The target was a Phytophthora protein containing a transcription activator GCR1-like domain: MLSKRPKDLYELWGEYEFGLNGLKPAKEFTAAERGANKFAYTRRKVFWDVVSAFVRTGFTSDVAIDKIYAAYGRQLSVTRILTALRTDKHQGGHPSLRL

The starting design was a 94-residue minibinder: SDEELSRRFIRAIGEVLGLDDKEKEIVAEAYRSFFEENGSPTEAAAEVATFFYYEGDISEGQAIRLFERFIEVDPESRELRDRYREFLRKIRRR

The site on the target combined an aromatic ring, Phe39, with many basic residues, including Arg5, Arg43, Arg44, Arg80 and Arg86. Thr79, Thr83, Thr87, Asp88 and His90 added further polar surface. The binder approached mainly through its second and third helices, with some contact from the fifth. All structures and outcomes were computed, and no affinity was measured.

## Trial 1

Swapping tyrosine 54 to histidine and lysine 90 to asparagine was likely a wash, and neither was kept. His54 still hydrogen-bonded to the target's His90 but lacked the tyrosine's packing against Arg86 and Thr87. Asn90 exchanged a salt bridge with the target's Asp88 for contact with Thr87, suggesting that the bridge was dispensable.

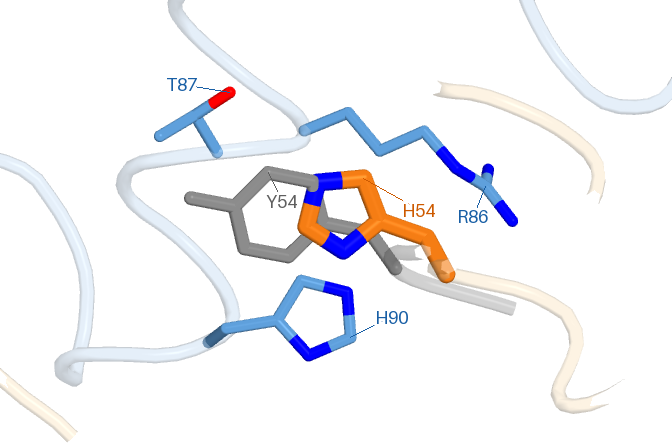
Tyrosine 54 to histidine beside Arg86, Thr87 and His90, with the old side chain gray, the new one orange and target residues blue. Only one of the repeated predictions is pictured each time, with dashes for its possible hydrogen bonds; the discussion ignores those that don't recur across predictions.

## Trial 2

With alanine 49 to valine and glutamate 55 to methionine, predicted binding was weaker than that of the running best. No reliable complex emerged. Neutral methionine could not reproduce Glu55's salt bridge with the target's Arg86, though extra bulk at position 49, away from the interface, might also have interfered.

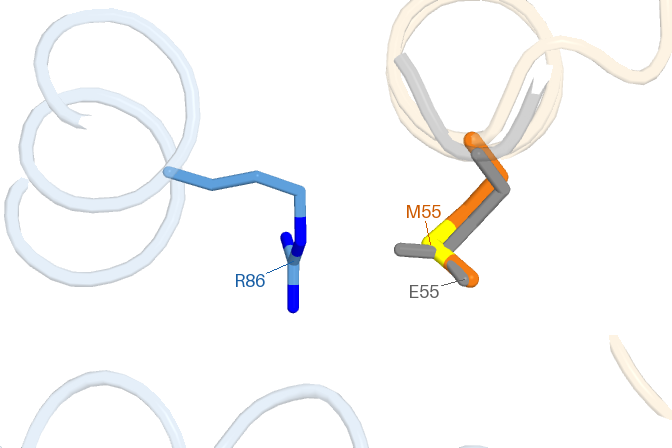
Glutamate 55 to methionine near the target's Arg86.

## Trial 3

The modelled interaction benefited from isoleucine 13 to alanine, asparagine 38 to serine and glutamate 86 to aspartate, giving a new running best. Only position 38 touched the target, resting against Thr79 before and after. The binder's Glu37 and Glu43 now reached Thr79 too, and Glu36 met Lys4. The interface may have settled more closely, but no single swap could be credited.

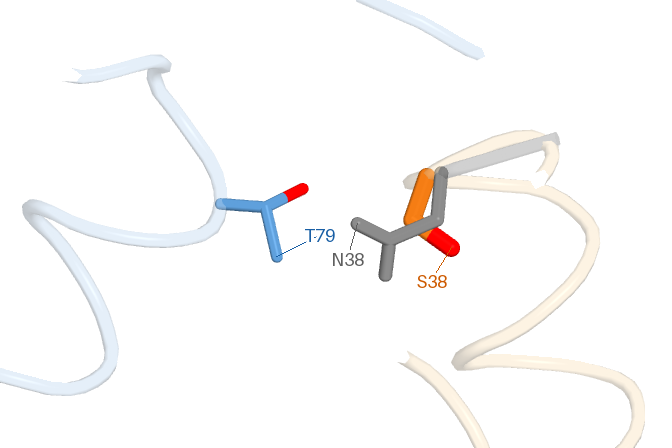
Asparagine 38 to serine beside the target's Thr79.

## Trial 4

Against the running best, phenylalanine 34 to aspartate with phenylalanine 51 to tyrosine lost heavily on predicted affinity. The variant could not be placed with confidence. Both rings had lain against the target's Arg43, and Phe51 also touched Phe39, Thr42 and Arg86. Removing one ring and adding a hydroxyl to the other plausibly disrupted this close packing.

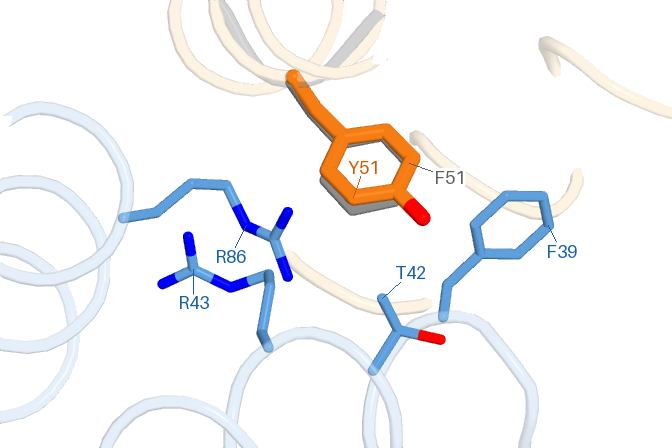
Phenylalanine 51 to tyrosine, laid onto the earlier pose, with the target's Phe39, Thr42, Arg43 and Arg86.

## Trial 5

Isoleucine 26 to alanine, alanine 30 to valine and lysine 90 to isoleucine presumably made the binder far inferior to the running best. Val30 still met the target's Phe39, but Ala26 lost a faint contact with it, and Ile90 left Thr87 and Asp88. The binder shifted, pulling its Glu29 off Phe39 and its Glu36 off Lys4 and Arg5. Branched valine may have been too large for alanine's place.

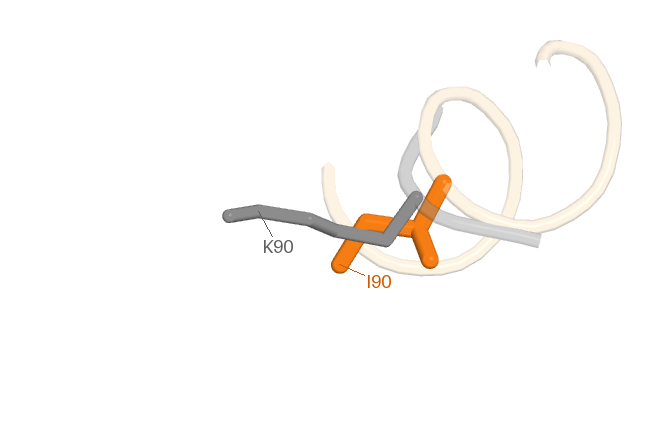
Lysine 90 to isoleucine, with the old binder laid onto the new pose and no target residue close enough to draw.

## Trial 6

Changing aspartate 21 to glutamate and lysine 90 to alanine increased predicted affinity, and both swaps were carried forward. Position 21 remained outside the interface. Ala90 gave up the target's Thr87 and Asp88 for a backbone hydrogen bond with Gln91. Elsewhere, the binder's Phe34 gained contact with Phe39, while Glu47 lost packing on Thr83 and Tyr54 a backbone hydrogen bond to His90. Again, the Asp88 salt bridge appeared unnecessary.

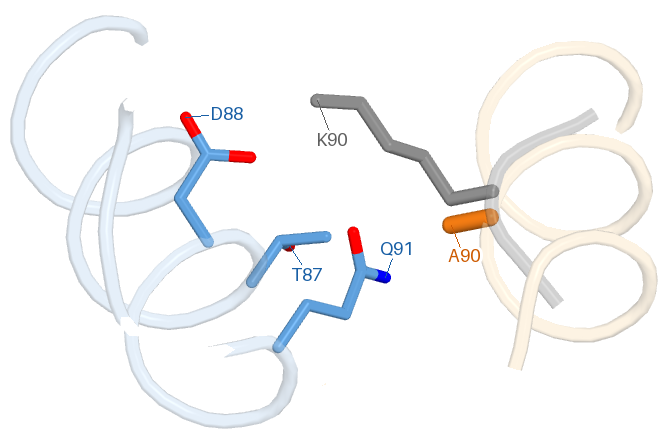
Lysine 90 to alanine with the target's Thr87, Asp88 and Gln91.

## Trial 7

Glutamate 36 to leucine with serine 38 to alanine was likely a setback. Leu36 still touched the target's Lys4 and gained a backbone hydrogen bond with Arg5, but could not keep the Lys4 salt bridge. Ala38 only grazed Arg5 and Thr79, whereas serine had sat against Thr79. This polar edge probably suited polar side chains better.

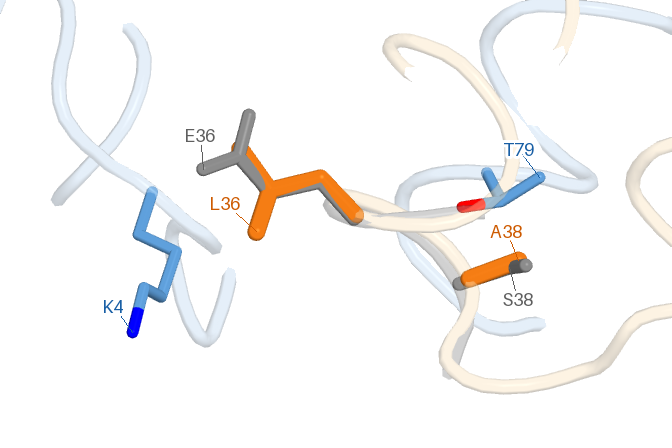
Glutamate 36 to leucine and serine 38 to alanine near the target's Lys4 and Thr79.

## Trial 8

For glutamate 43 to alanine with arginine 83 to glutamate, computed binding was weaker than that of the running best. Glu83 turned a like-charge encounter with the target's Arg80 into a salt bridge. However, Ala43 surrendered both a bridge to that same arginine and packing against Thr79 and Arg80, losses that may have outweighed the gain.

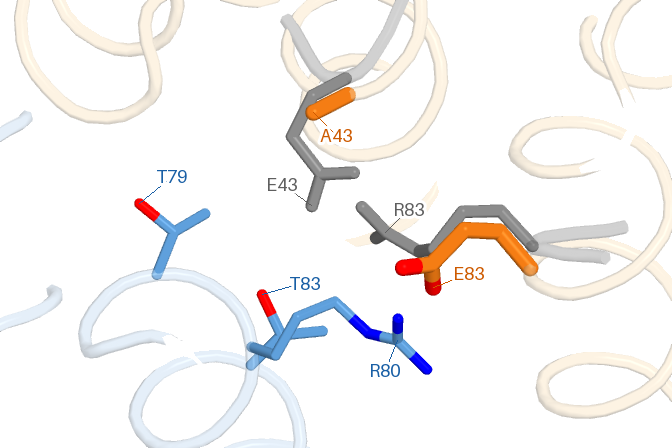
Arginine 83 to glutamate and glutamate 43 to alanine with the target's Thr79, Arg80 and Thr83.

## Trial 9

The predicted interaction benefited from tyrosine 31 to histidine, which joined the running best. Neither side chain made lasting contact with the target, so the contacts left this gain unexplained.

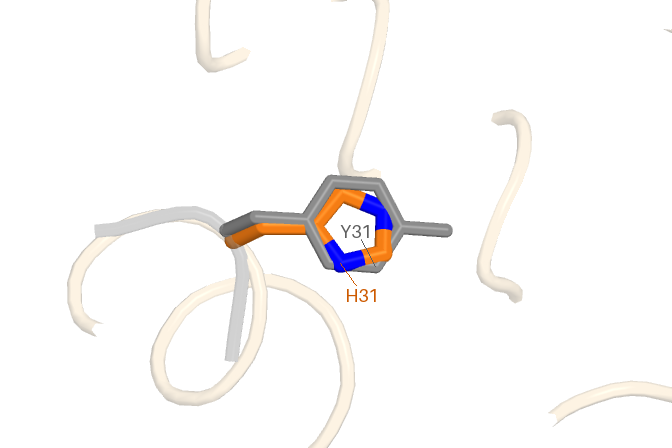
Tyrosine 31 to histidine, with no target residue close enough to draw.

## Trial 10

Serine 33 to valine with arginine 83 to glutamine won on predicted affinity and became the running best. Serine had only brushed the target's Phe39 and Ala40, whereas valine packed against both. Gln83 stayed beside Arg80 without bringing a second positive charge. The binder's Glu47 also moved its packing from Arg43 to Thr79. Better nonpolar coverage and reduced repulsion could each have contributed.

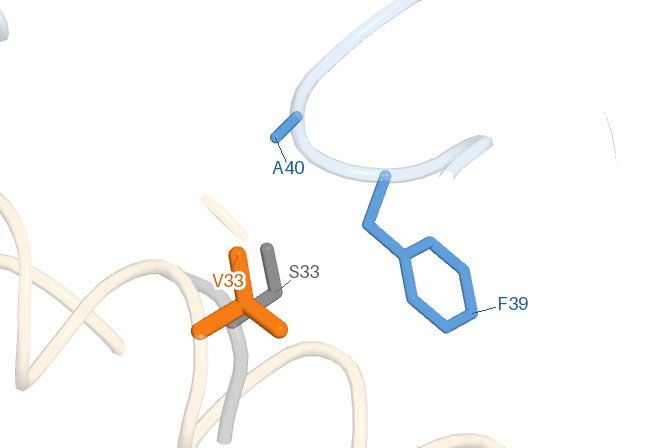
Serine 33 to valine beside the target's Phe39 and Ala40.

## Trial 11

Phenylalanine 34 to tyrosine, tyrosine 54 to aspartate and arginine 94 to glutamine were expected to leave the binder far inferior to the running best. Tyr34 kept its packing and added a hydrogen bond to the backbone of the target's Phe39, while Gln94 lost a slight contact with Gln91. Asp54 formed a salt bridge with Arg86 and a hydrogen bond with His90, but no longer covered Thr87 and His90. These new polar contacts may have been poor substitutes for a ring.

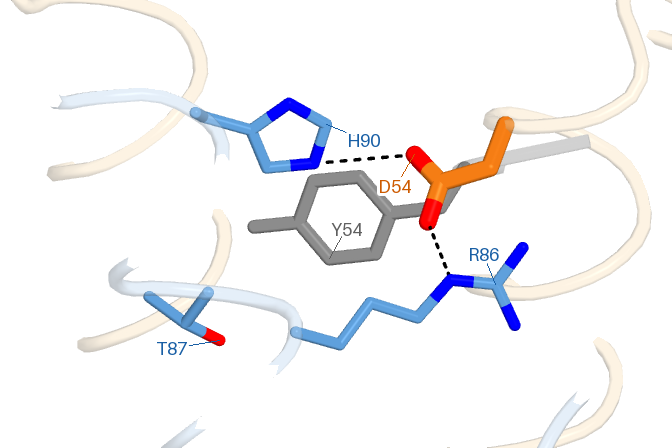
Tyrosine 54 to aspartate with the target's Arg86, Thr87 and His90.

## Trial 12

Glutamate 47 to aspartate, phenylalanine 51 to glutamate and arginine 65 to glutamine sharply decreased predicted affinity. The binder's placement became uncertain. Glu47 had bridged the target's Arg43 and Arg80, while Arg65 had no steady target partner. Putting a charge where Phe51 had packed against Phe39, Thr42 and Arg43 was a plausible cause.

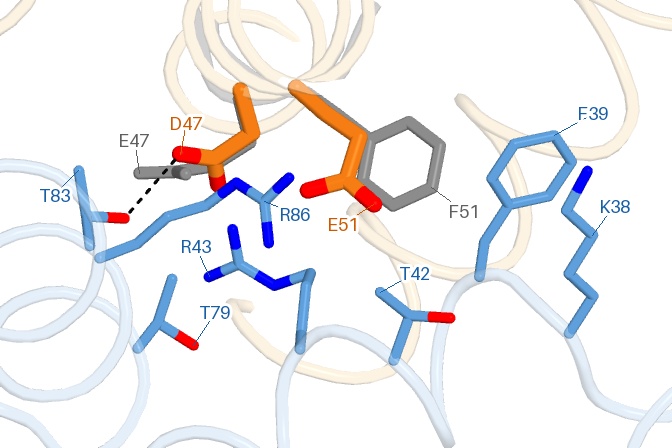
Glutamate 47 to aspartate and phenylalanine 51 to glutamate, with target residues including Phe39, Thr42, Arg43 and Thr83.

## Trial 13

Arginine 94 to methionine was likely a wash and was not retained. Both side chains merely skimmed the target's Gln91, so charge at the binder's last residue seemed unimportant.

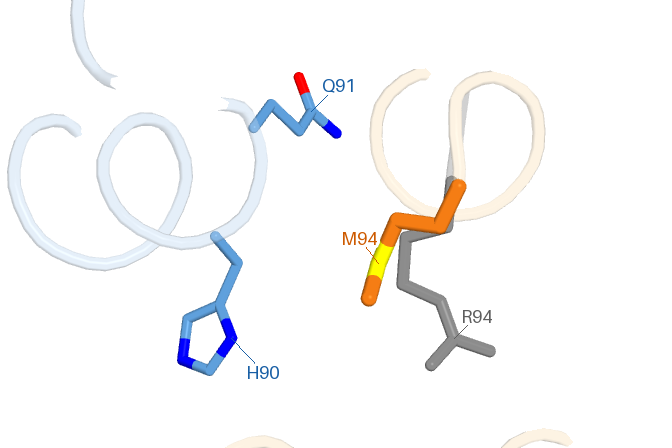
Arginine 94 to methionine near the target's His90 and Gln91.

## Trial 14

With glutamate 43 to tyrosine and glutamate 47 to lysine, predicted binding was far weaker than that of the running best. No dependable pose was found. Both acids had touched the target's Thr79, and Glu47 had also paired with Arg43 and Arg80 and hydrogen-bonded to Thr83. Lysine was probably repelled by those arginines, and tyrosine may have added crowding.

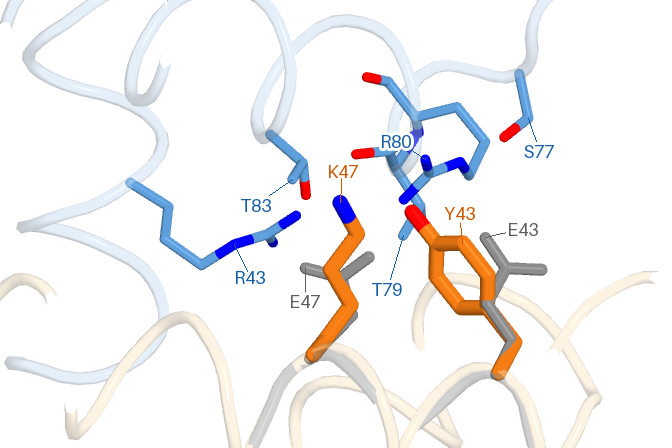
Glutamate 47 to lysine and glutamate 43 to tyrosine, laid onto the earlier pose, with the target's Arg43, Thr79, Arg80 and Thr83.

## Trial 15

The modelled interaction suffered greatly from glutamate 37 to aspartate with arginine 94 to lysine. Position 94 remained marginal. Asp37 still paired with the target's Arg44 and hydrogen-bonded to Arg5, but lost Arg43 and Thr79. The shorter acid apparently could not span both arginines.

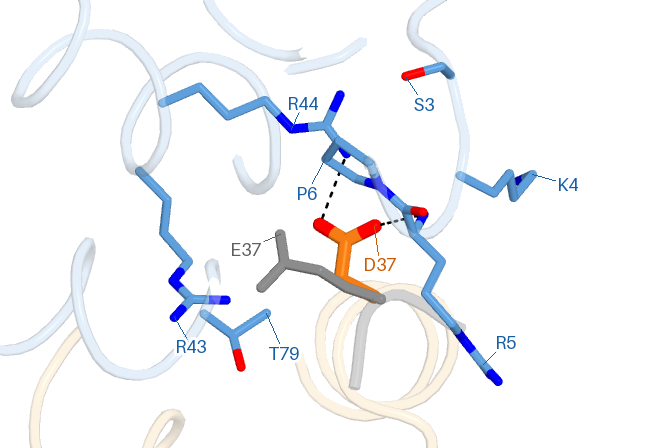
Glutamate 37 to aspartate, with target residues including Arg5, Arg43, Arg44 and Thr79.

## Trial 16

Against the running best, alanine 30 to serine with serine 38 to aspartate lost badly on predicted affinity. Ser30 stayed against the target's Phe39. Asp38 gained salt bridges with Arg43 and Arg80 and a hydrogen bond with Thr79, but lost the backbone hydrogen bond with Arg5, and the binder's Glu37 and Glu43 left Thr79. A hydroxyl beside Phe39, or another acid crowded among the glutamates, may have been costly.

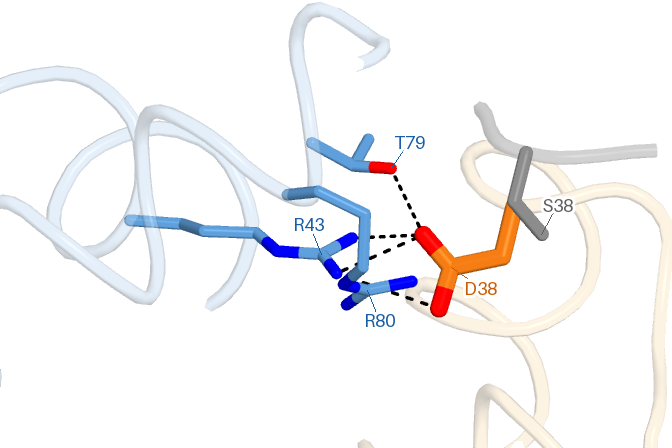
Serine 38 to aspartate with the target's Arg43, Thr79 and Arg80.

## Trial 17

Serine 38 to asparagine with glutamate 47 to aspartate presumably left the binder on par with the running best, which was retained. Asn38 preserved serine's contacts. Asp47 lost the target's Thr79 and Thr83 but still bridged Arg43 and Arg80, suggesting that charge mattered more than length here. This tolerance pointed toward the Phe51 swap as the likelier problem in trial 12.

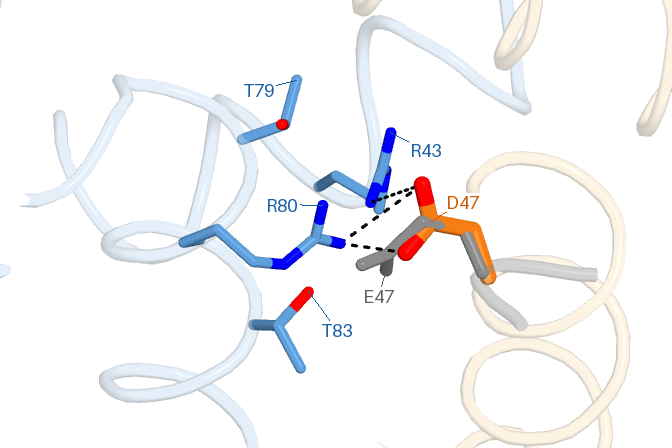
Glutamate 47 to aspartate with the target's Arg43, Thr79, Arg80 and Thr83.

## What the predictions favored

The overall best design came from trial 10: SDEELSRRFIRAAGEVLGLDEKEKEIVAEAHRVFFEESGSPTEAAAEVATFFYYEGDISEGQAIRLFERFIEVDPESRELRDQYRDFLRAIRRR

It carried the swaps from trials 3, 6, 9 and 10, and was predicted to bind far better than the start, with a confidently modelled interface.

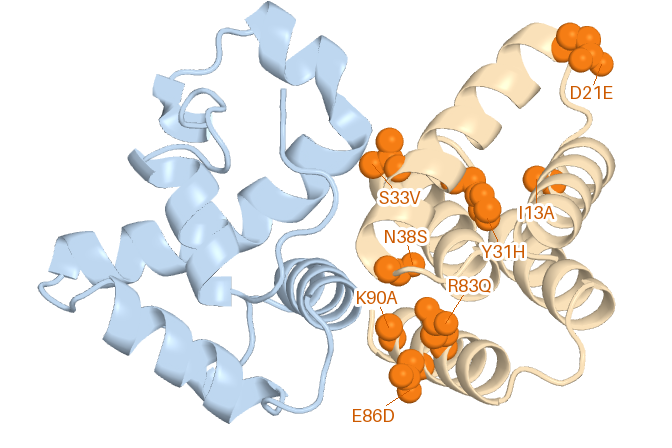
The final complex, with the target pale blue, the binder pale orange and side chains that differ from the start as orange spheres.

Since most swaps were tried in groups, preferences at single positions remained inferences. The predictions favored a nonpolar cluster around the target's Phe39, made of the binder's small Ala30, Val33, and the rings of Phe34, Phe51 and Phe52. They also favored a ring at position 54, against the target's Arg86, Thr87 and His90.

Around these, the target's arginines called for well-placed acids on the binder: a full-length glutamate at 37 for Arg43 and Arg44, either acid at 47 for Arg43 and Arg80, and probably Glu55 for Arg86. Near Thr79, the models favored keeping Glu43 and a small, neutral, polar residue at 38. Glutamine suited position 83, and position 90 needed no charge.

The changes to avoid were adding positive charge opposite the arginines, shortening Glu37, putting bulk or polarity at position 30, and trading interface rings for acids. Even on this basic surface, extra salt bridges did not guarantee stronger predicted binding.